# A minibinder against a KNR4-like protein

This site on the KNR4-like cell wall assembly/cell proliferation coordinating protein from Eubacteriales mixes acidic side chains with aromatic patches and exposed backbone. A binder must cover the nonpolar surface without stranding polar groups that would otherwise face water. Every structure and effect described here is computed, and none comes from a binding measurement.

Target sequence: MDYKKNKYFKDLDFGNHLSITIEDLKKVEDAVGISFPQQYKEFMLFSNGAVGEVGDSYLTIWELEDVEEFYEDCCKDNLDNIVLFASDGAKMGYGFDKNKNEYIVSVPLDSLEIDYVGFCANTFHEFIEYLYNFNWDEE

Starting 68-residue binder: MTKEEIKKELEEIIEEIVEELKGLSIQAAFKIFSQVAEELSEIAKKNEGLPIDISLLFFKKYKEKLKQ

The two are predicted to dock like this:
């Protein structure tokens, strides 16, 4: 996919992050105990993280190193099935559920508890579309 | 103010909060910070959409402080 031309991805700032390899992804998969979705891995090989607007939503996709470190430091003990890879920049985190490999969920960053986990999308690309269309049912 | 001046002020505020919270585990410090992160994020967004993840920036600065 050409992310710079895709209407859902094009307004993200891909930045000058340190590039990663498929070996880097495998190392983190082993460390956190997940098999990352192919769509996410394809994106991360194109750009190790991104920040910007998706429609009227704000999205930060974390660098791979931050994905691993945040899991180890903040999630492993009390939210071990969820691997966060993104946020809205402030209060909502987005992650993969280890038991539902391609499933994207949300969790408030001020709780990081399973009781507050919510469903977002079935795939990484559907998640970006979900954010793009987030106001579809507004009042 | 410019985007760079606002970014520097946000980073200074975050560093002050890191100093106030030092001594807590990173998990506990992050949860406390996340309760107030939205206000700082709104400042960044209102200033021409300054591209910054406030919560992740706090996490990374706190980890750097723990190494000292």
């Amino acid at each position: 996919m050409d992310y710079k031309k895709n209407k859902y991805f094009k307004d993200l700032d891909f930045g000058n992050h340190l590039s990663i390899t498929i070996e880097d992804l495998k190392k983190v998969e082993d460390a956190v105990g997940i098999s990352f979705p192919q769509q996410y891995k394809e994106f991360m090989l194109f750009s190790n993280g991104a920040v910007g607007e998706v429609g009227d939503s704000y999205l930060t996709i974390w660098e791979l190193e931050d994905v691993e470190e945040f899991y180890e430091d903040c999630c492993k003990d009390n939210l071990d099935n969820i691997v966060l890879f993104a946020s809205d920049g402030a209060k909502m985190g987005y992650g993969f559920d280890k038991n539902k490999n391609e499933y994207i969920v949300s969790v408030p960053l001020d709780s990081l508890e399973i009781d507050y986990v919510g469903f977002c999308a079935n795939t990484f690309h559907e998640f970006i579309e979900y954010l793009y269309n987030f106001n579809w049912d507004e009042e | 103010m410019t985007k760079e001046e606002i970014k520097k002020e946000l980073e200074e505020i975050i560093e002050e909060i890191v100093e106030e919270l030092k001594g807590l585990s990173i998990q506990a410090a992050f949860k406390i910070f996340s309760q107030v992160a939205e206000e700082l994020s709104e400042i960044a967004k209102k200033n021409e959409g300054l591209p910054i993840d406030i919560s992740l920036l706090f996490f990374k600065k706190y980890k750097e402080k723990l190494k000292q």

Each mutant is compared with the parent sequence, the best design so far. Mutated positions always belong to the binder.

## The target's acidic helix and neighbouring loops

The first mutant changes S to M at position 34, I to Y at 52 and F to H at 59. Originally, S34 touches target L109 and D110, I52's backbone hydrogen-bonds to target Y58, and F59 covers target E69, F70, D73 and C74. The mutant is predicted to bind less strongly than the parent. H59 hydrogen-bonds to target D73 but leaves C74, and backbone bonds to target Y58 and G89 disappear, possibly outweighing that gain.

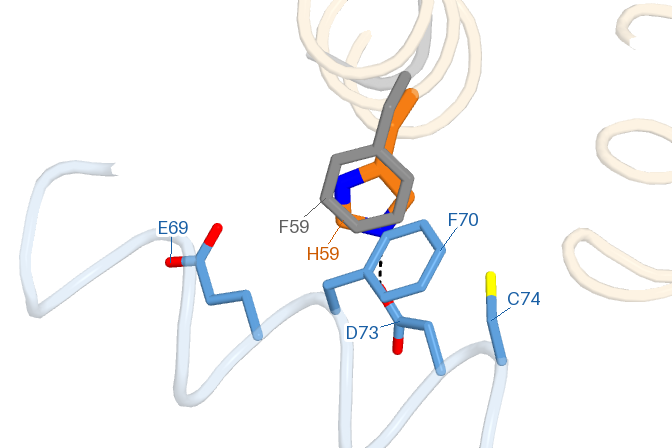
F to H at 59 beside target E69, F70, D73 and C74, with old side chains gray, new ones orange and target residues blue. Only one of the repeated predictions is pictured each time, with dashes for its possible hydrogen bonds; only those that persist from model to model count as bonds in the text.

Next come A to I at position 37, S to T at 41 and L to K at 56. A37 rests on target A90, S41 grazes G89 and A90, and L56 contacts W62 and D66. Predicted binding goes down. K56 forms a salt bridge with target D66, but binder F30 loses target F70 and L112, suggesting poorer packing.

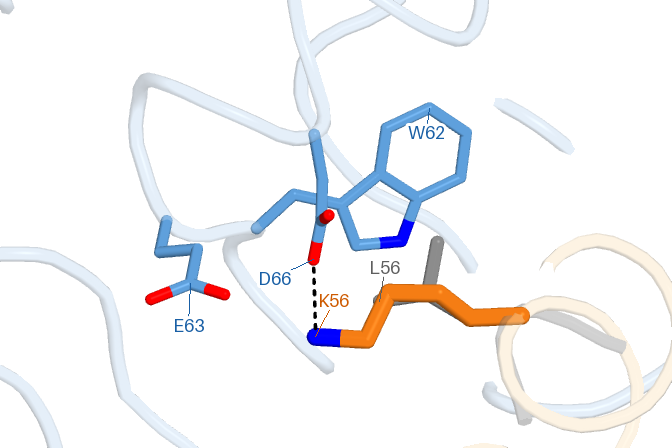
L to K at 56, with target W62, E63 and D66.

Another mutant has F to Y at position 30, E to D at 38 and F to M at 59. F30 meets target F70, L109 and L112, E38 pairs with K91, and F59 lies along the target helix. The combination strongly disfavors modelled binding. D38 keeps the salt bridge, but Y30 turns to target A90's backbone and M59 retains only F70, probably leaving the helix poorly covered.

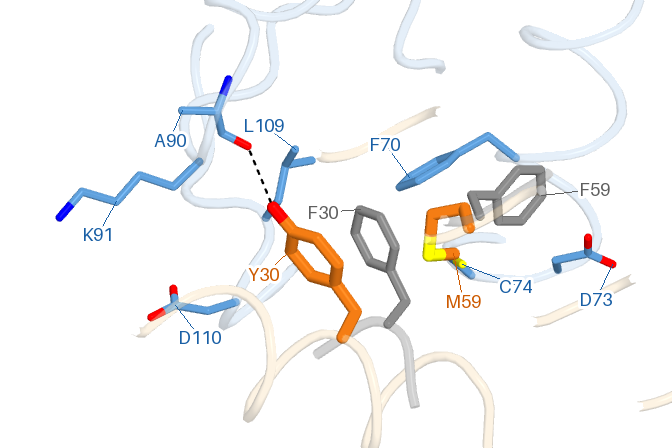
F to Y at 30 and F to M at 59, with target F70, C74, A90 and L109.

Q to R at position 35 and L to V at 56 replace contacts with target D110 and with W62 and D66, respectively. This variant is expected to bind more weakly. R35 only brushes D110, and V56 loses D66, perhaps because valine is too short.

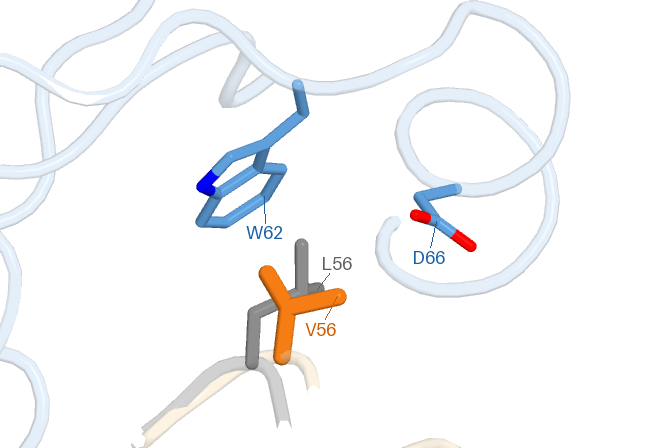
L to V at 56, with target W62 and D66.

## The binder loop and the target strands

Q to N at position 35 accompanies K to H at 45 and D to N at 53. Q35 touches target D110, K45 touches Y58, and D53 hydrogen-bonds to T60, W62 and S87. Computed binding falls. H45 gains hydrogen bonds to target D13 and Y58, but the pose shifts and N53 makes none of aspartate's bonds. That network may need a carboxylate.

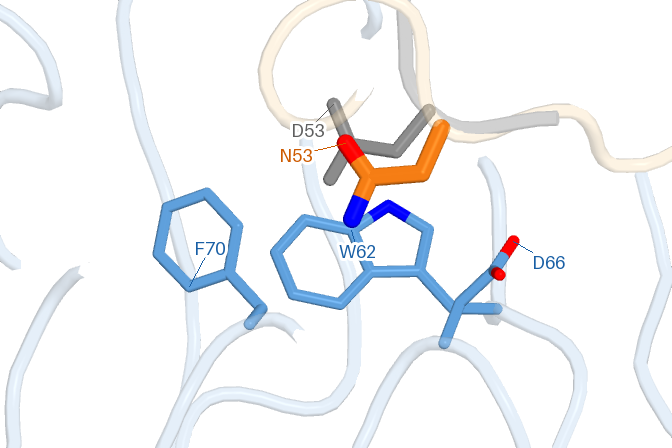
D to N at 53, with the old binder overlaid on the new pose, beside target W62, D66 and F70.

K to Y at position 31 and P to Y at 51 alter residues that contact target S111's backbone and V51, respectively. The pair disfavors predicted binding. Y31 meets target D110 and Y51 spreads onto G52 and Y58, but binder Q27 loses target C74 and binder F30 loses L112, which may offset the gains.

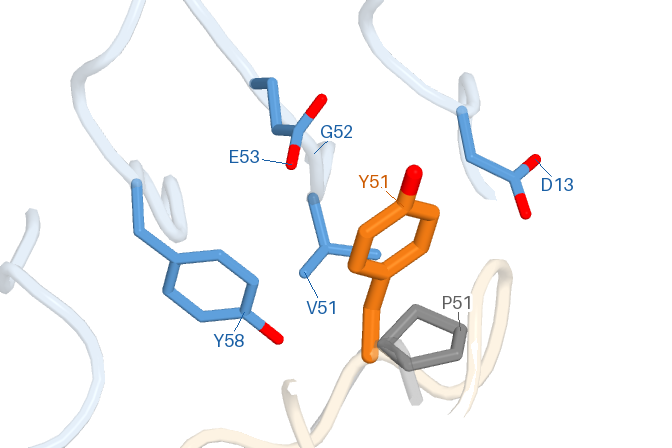
P to Y at 51, with target V51, G52 and Y58.

F to L at position 30 comes with S to K at 41. F30 touches target F70, L109 and L112, while S41 skims G89 and A90. In the model, this variant binds more strongly and becomes the parent. L30 keeps only F70, whereas K41 reaches target Y58 and A90 and hydrogen-bonds to D88's backbone. Lysine's long chain plausibly fills unused space, although neither mutation is tested alone.

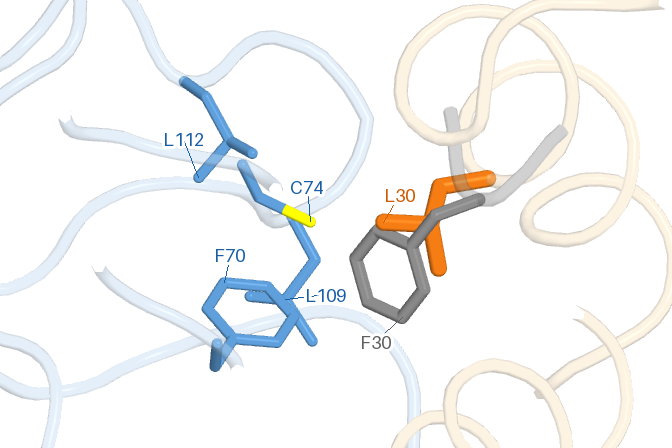
F to L at 30, with target F70, C74, L109 and L112.

On this background, G to D at position 23 joins K to Y at 31 and P to Y at 51. G23 has no stable partner, K31 touches target D110, and P51 touches V51. Predicted binding goes up, and all three are carried forward. Y31 stays on D110, Y51 covers target V51, G52, E53 and Y58, and binder K45 pairs with target E53. D23 makes no lasting contact, so the tyrosines' changed fortune could reflect the new background or an indirect effect of D23.

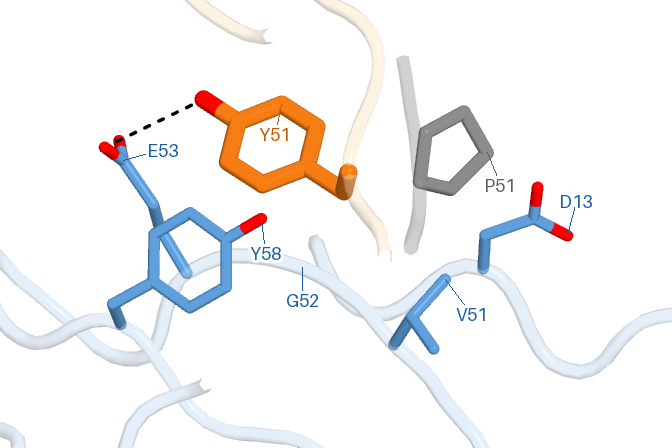
P to Y at 51, with target V51, G52, E53 and Y58.

## The central polar patch and the flanking helices

The next mutations are E to Q at position 38, D to F at 53 and K to R at 63. E38 sits near the like-charged target D88, D53 bonds to T60, W62 and S87, and K63 pairs with D73. Together they strongly disfavor computed binding. No reliable pose emerges; phenylalanine's inability to replace aspartate's hydrogen bonds is a likely contributor.

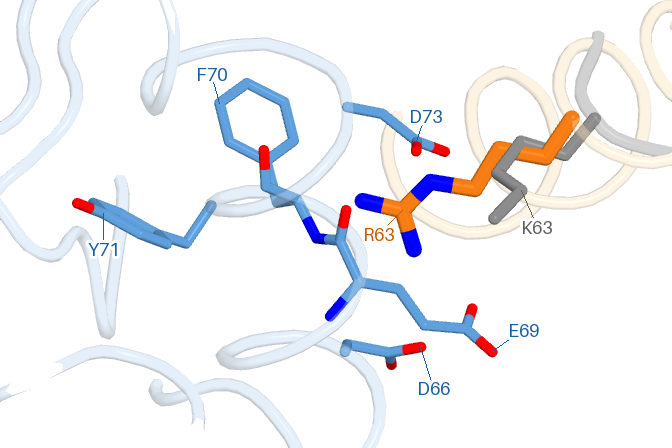
K to R at 63, overlaid on the earlier pose, with target E69, F70 and D73.

Q to L at position 27 is paired with L to K at 66. Q27 now only grazes target D73 and C74, and L66 has no steady partner. The variant is predicted to bind more strongly and becomes the parent. L27 settles against target C74, which plausibly suits a nonpolar neighbour. K66 makes no stable contact but could contribute indirectly.

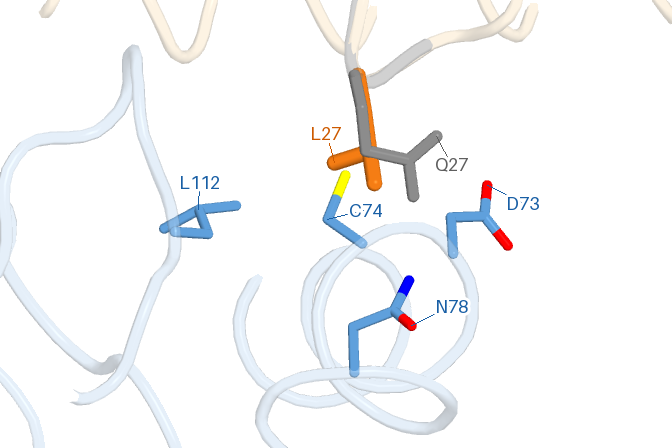
Q to L at 27, with target D73, C74, N78 and L112.

K to E at position 45 and L to Y at 56 replace a salt bridge with target E53 and packing against W62 and D66. Modelled binding drops sharply. Y56 adds hydrogen bonds to target E63 and D66, but the bridge is gone and binder D53 loses its bond to target T60. Placing an acid near target E53 probably costs more still.

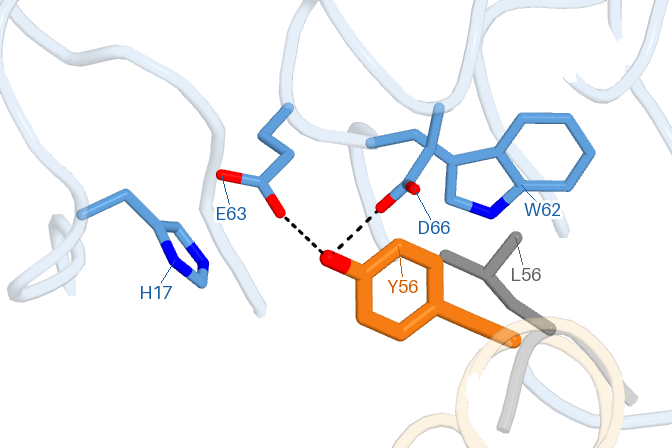
L to Y at 56, with target W62, E63 and D66.

I to L at position 52 and L to F at 56 involve the backbone bond to target Y58 and the contacts with W62 and D66. The pair greatly disfavors predicted binding. The bond survives and F56 additionally reaches target F70, while binder K60 trades target E63 for E69. These contacts do not explain so large a loss.

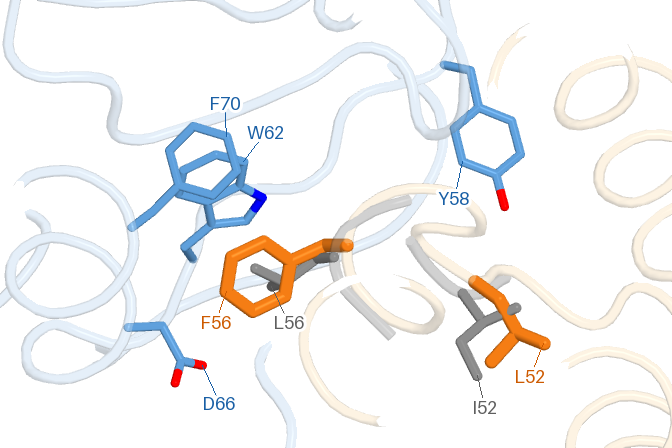
L to F at 56 and I to L at 52, with target Y58, W62, D66 and F70.

Y to E at position 31 accompanies D to W at 53. Y31 lies on target D110, and D53 bonds to T60, W62 and S87. This variant is expected to bind far less strongly. It has no dependable pose, consistent with losing the aspartate network, although E31 might also repel target D110.

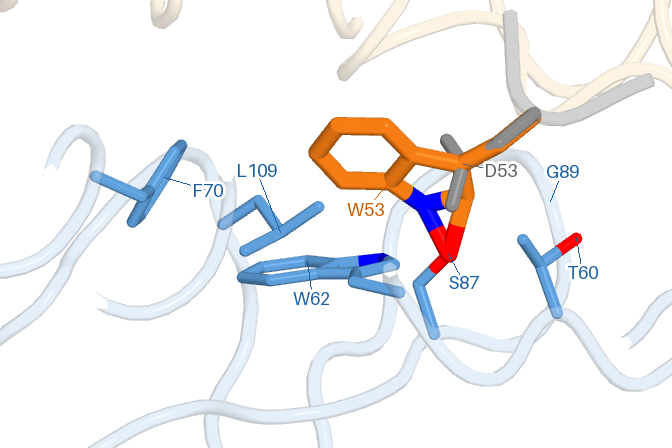
D to W at 53, with target T60, W62, S87 and G89.

## The target loops facing binder helix 2

Y to K at position 31, E to K at 38 and L to F at 50 are combined. Y31 contacts target D110, E38 touches A90 near D88, and L50 skirts Y58. Computed binding goes down. Neither lysine gains a salt bridge, F50 stays peripheral, and binder S34 loses its bond to target D110. Positive charge alone seems insufficient.

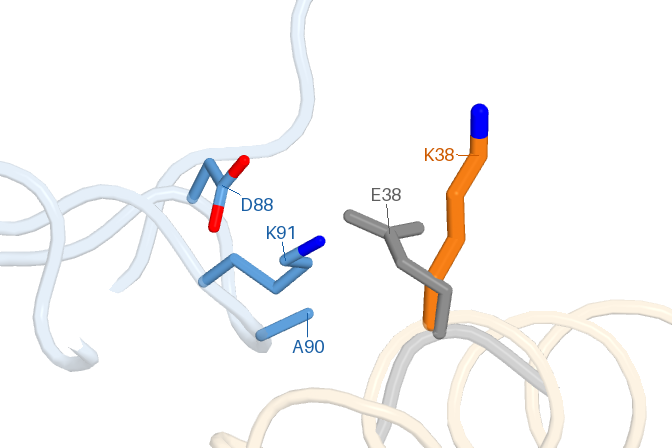
E to K at 38, with target D88, A90 and K91.

S to G at position 34 comes with L to I at 57. S34 hydrogen-bonds to target D110, and L57 has no stable contact. The predicted influence on binding is roughly neutral, and the parent is retained. G34 loses the bond, which may be dispensable or offset by binder L27 reaching target L112.

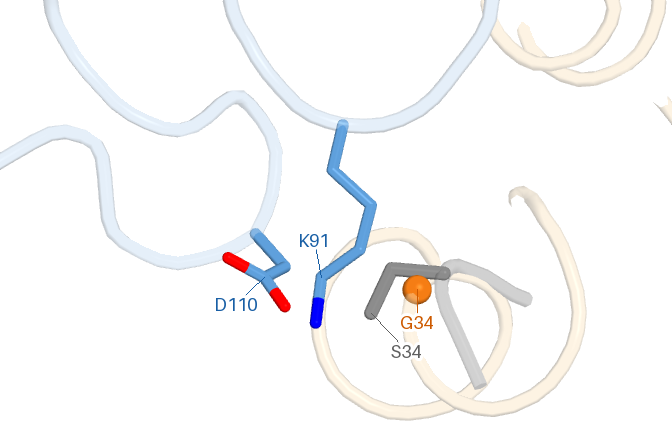
S to G at 34, with target K91 and D110.

L to K at position 27, A to P at 37 and L to I at 56 alter contacts with target C74, with A90, and with W62 and D66, respectively. The variant is predicted to bind much more weakly. I56 keeps its partners, but K27 makes only glancing contacts, P37 leaves A90, and binder K41 loses target Y58. Proline may distort helix 2.

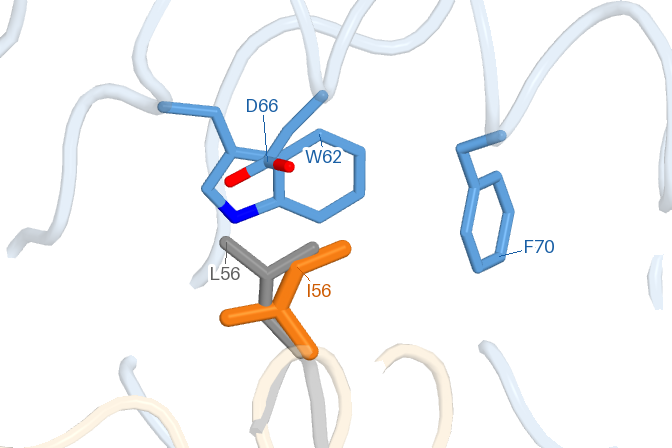
L to I at 56, with target W62, D66 and F70.

K to Y at position 41 joins I to L at 54. K41 contacts target Y58, G89 and A90 and bonds to D88's backbone, while I54 shares a backbone bond with G89. Modelled binding falls steeply. L54 keeps its bond, but Y41 lies on target A90 and K91, and binder K45 loses target E53. A rigid ring probably cannot reproduce lysine's reach.

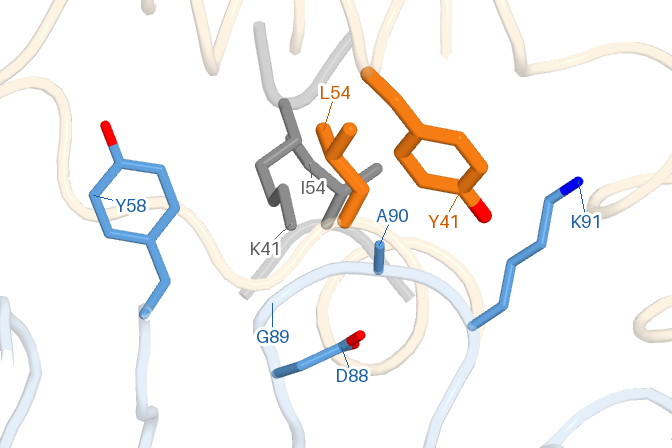
K to Y at 41 and I to L at 54, with target Y58, D88, G89, A90 and K91.

## What the target asks of a binder

The best design carries D23, L27, L30, Y31, K41, Y51 and K66. It is predicted to bind far better than the start, with a confidently modelled interface.

Final sequence: MTKEEIKKELEEIIEEIVEELKDLSILAALYIFSQVAEELKEIAKKNEGLYIDISLLFFKKYKEKKKQ

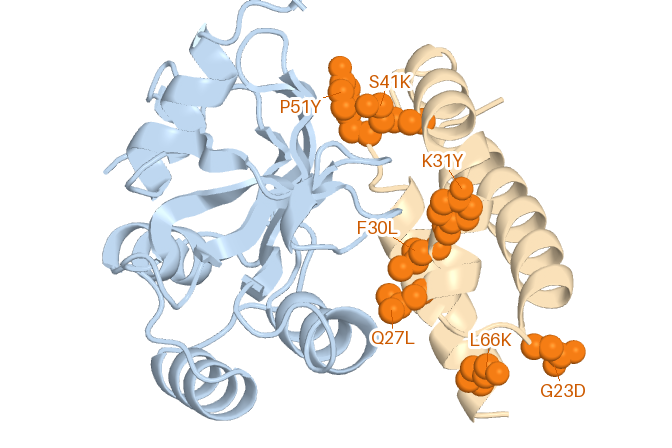
The final complex, with the target pale blue, the binder pale orange and side chains that differ from the start as orange spheres.

The predictions favor a polar core: binder D53 bonded to target T60, W62 and S87, with the backbone at binder positions 52, 54 and 55 engaging target Y58, G89 and A90. Around it, they favor nonpolar binder L27, L30 and F59 against target F70 and C74, leucine at 56 against W62, and, depending on background, tyrosines at 31 and 51. Binder lysines serve where they find partners: 41 with target D88's backbone, 45 with E53, 60 with E63 and D66, and 63 with D73.

The predictions argue against replacing binder D53, K41 or F59, placing an acid at 45, or putting proline in helix 2. Every mutant replacing binder L56 also fares worse, whether the substitute is small, branched, charged or aromatic. Because mutations always come in groups, these single-position preferences remain inferences.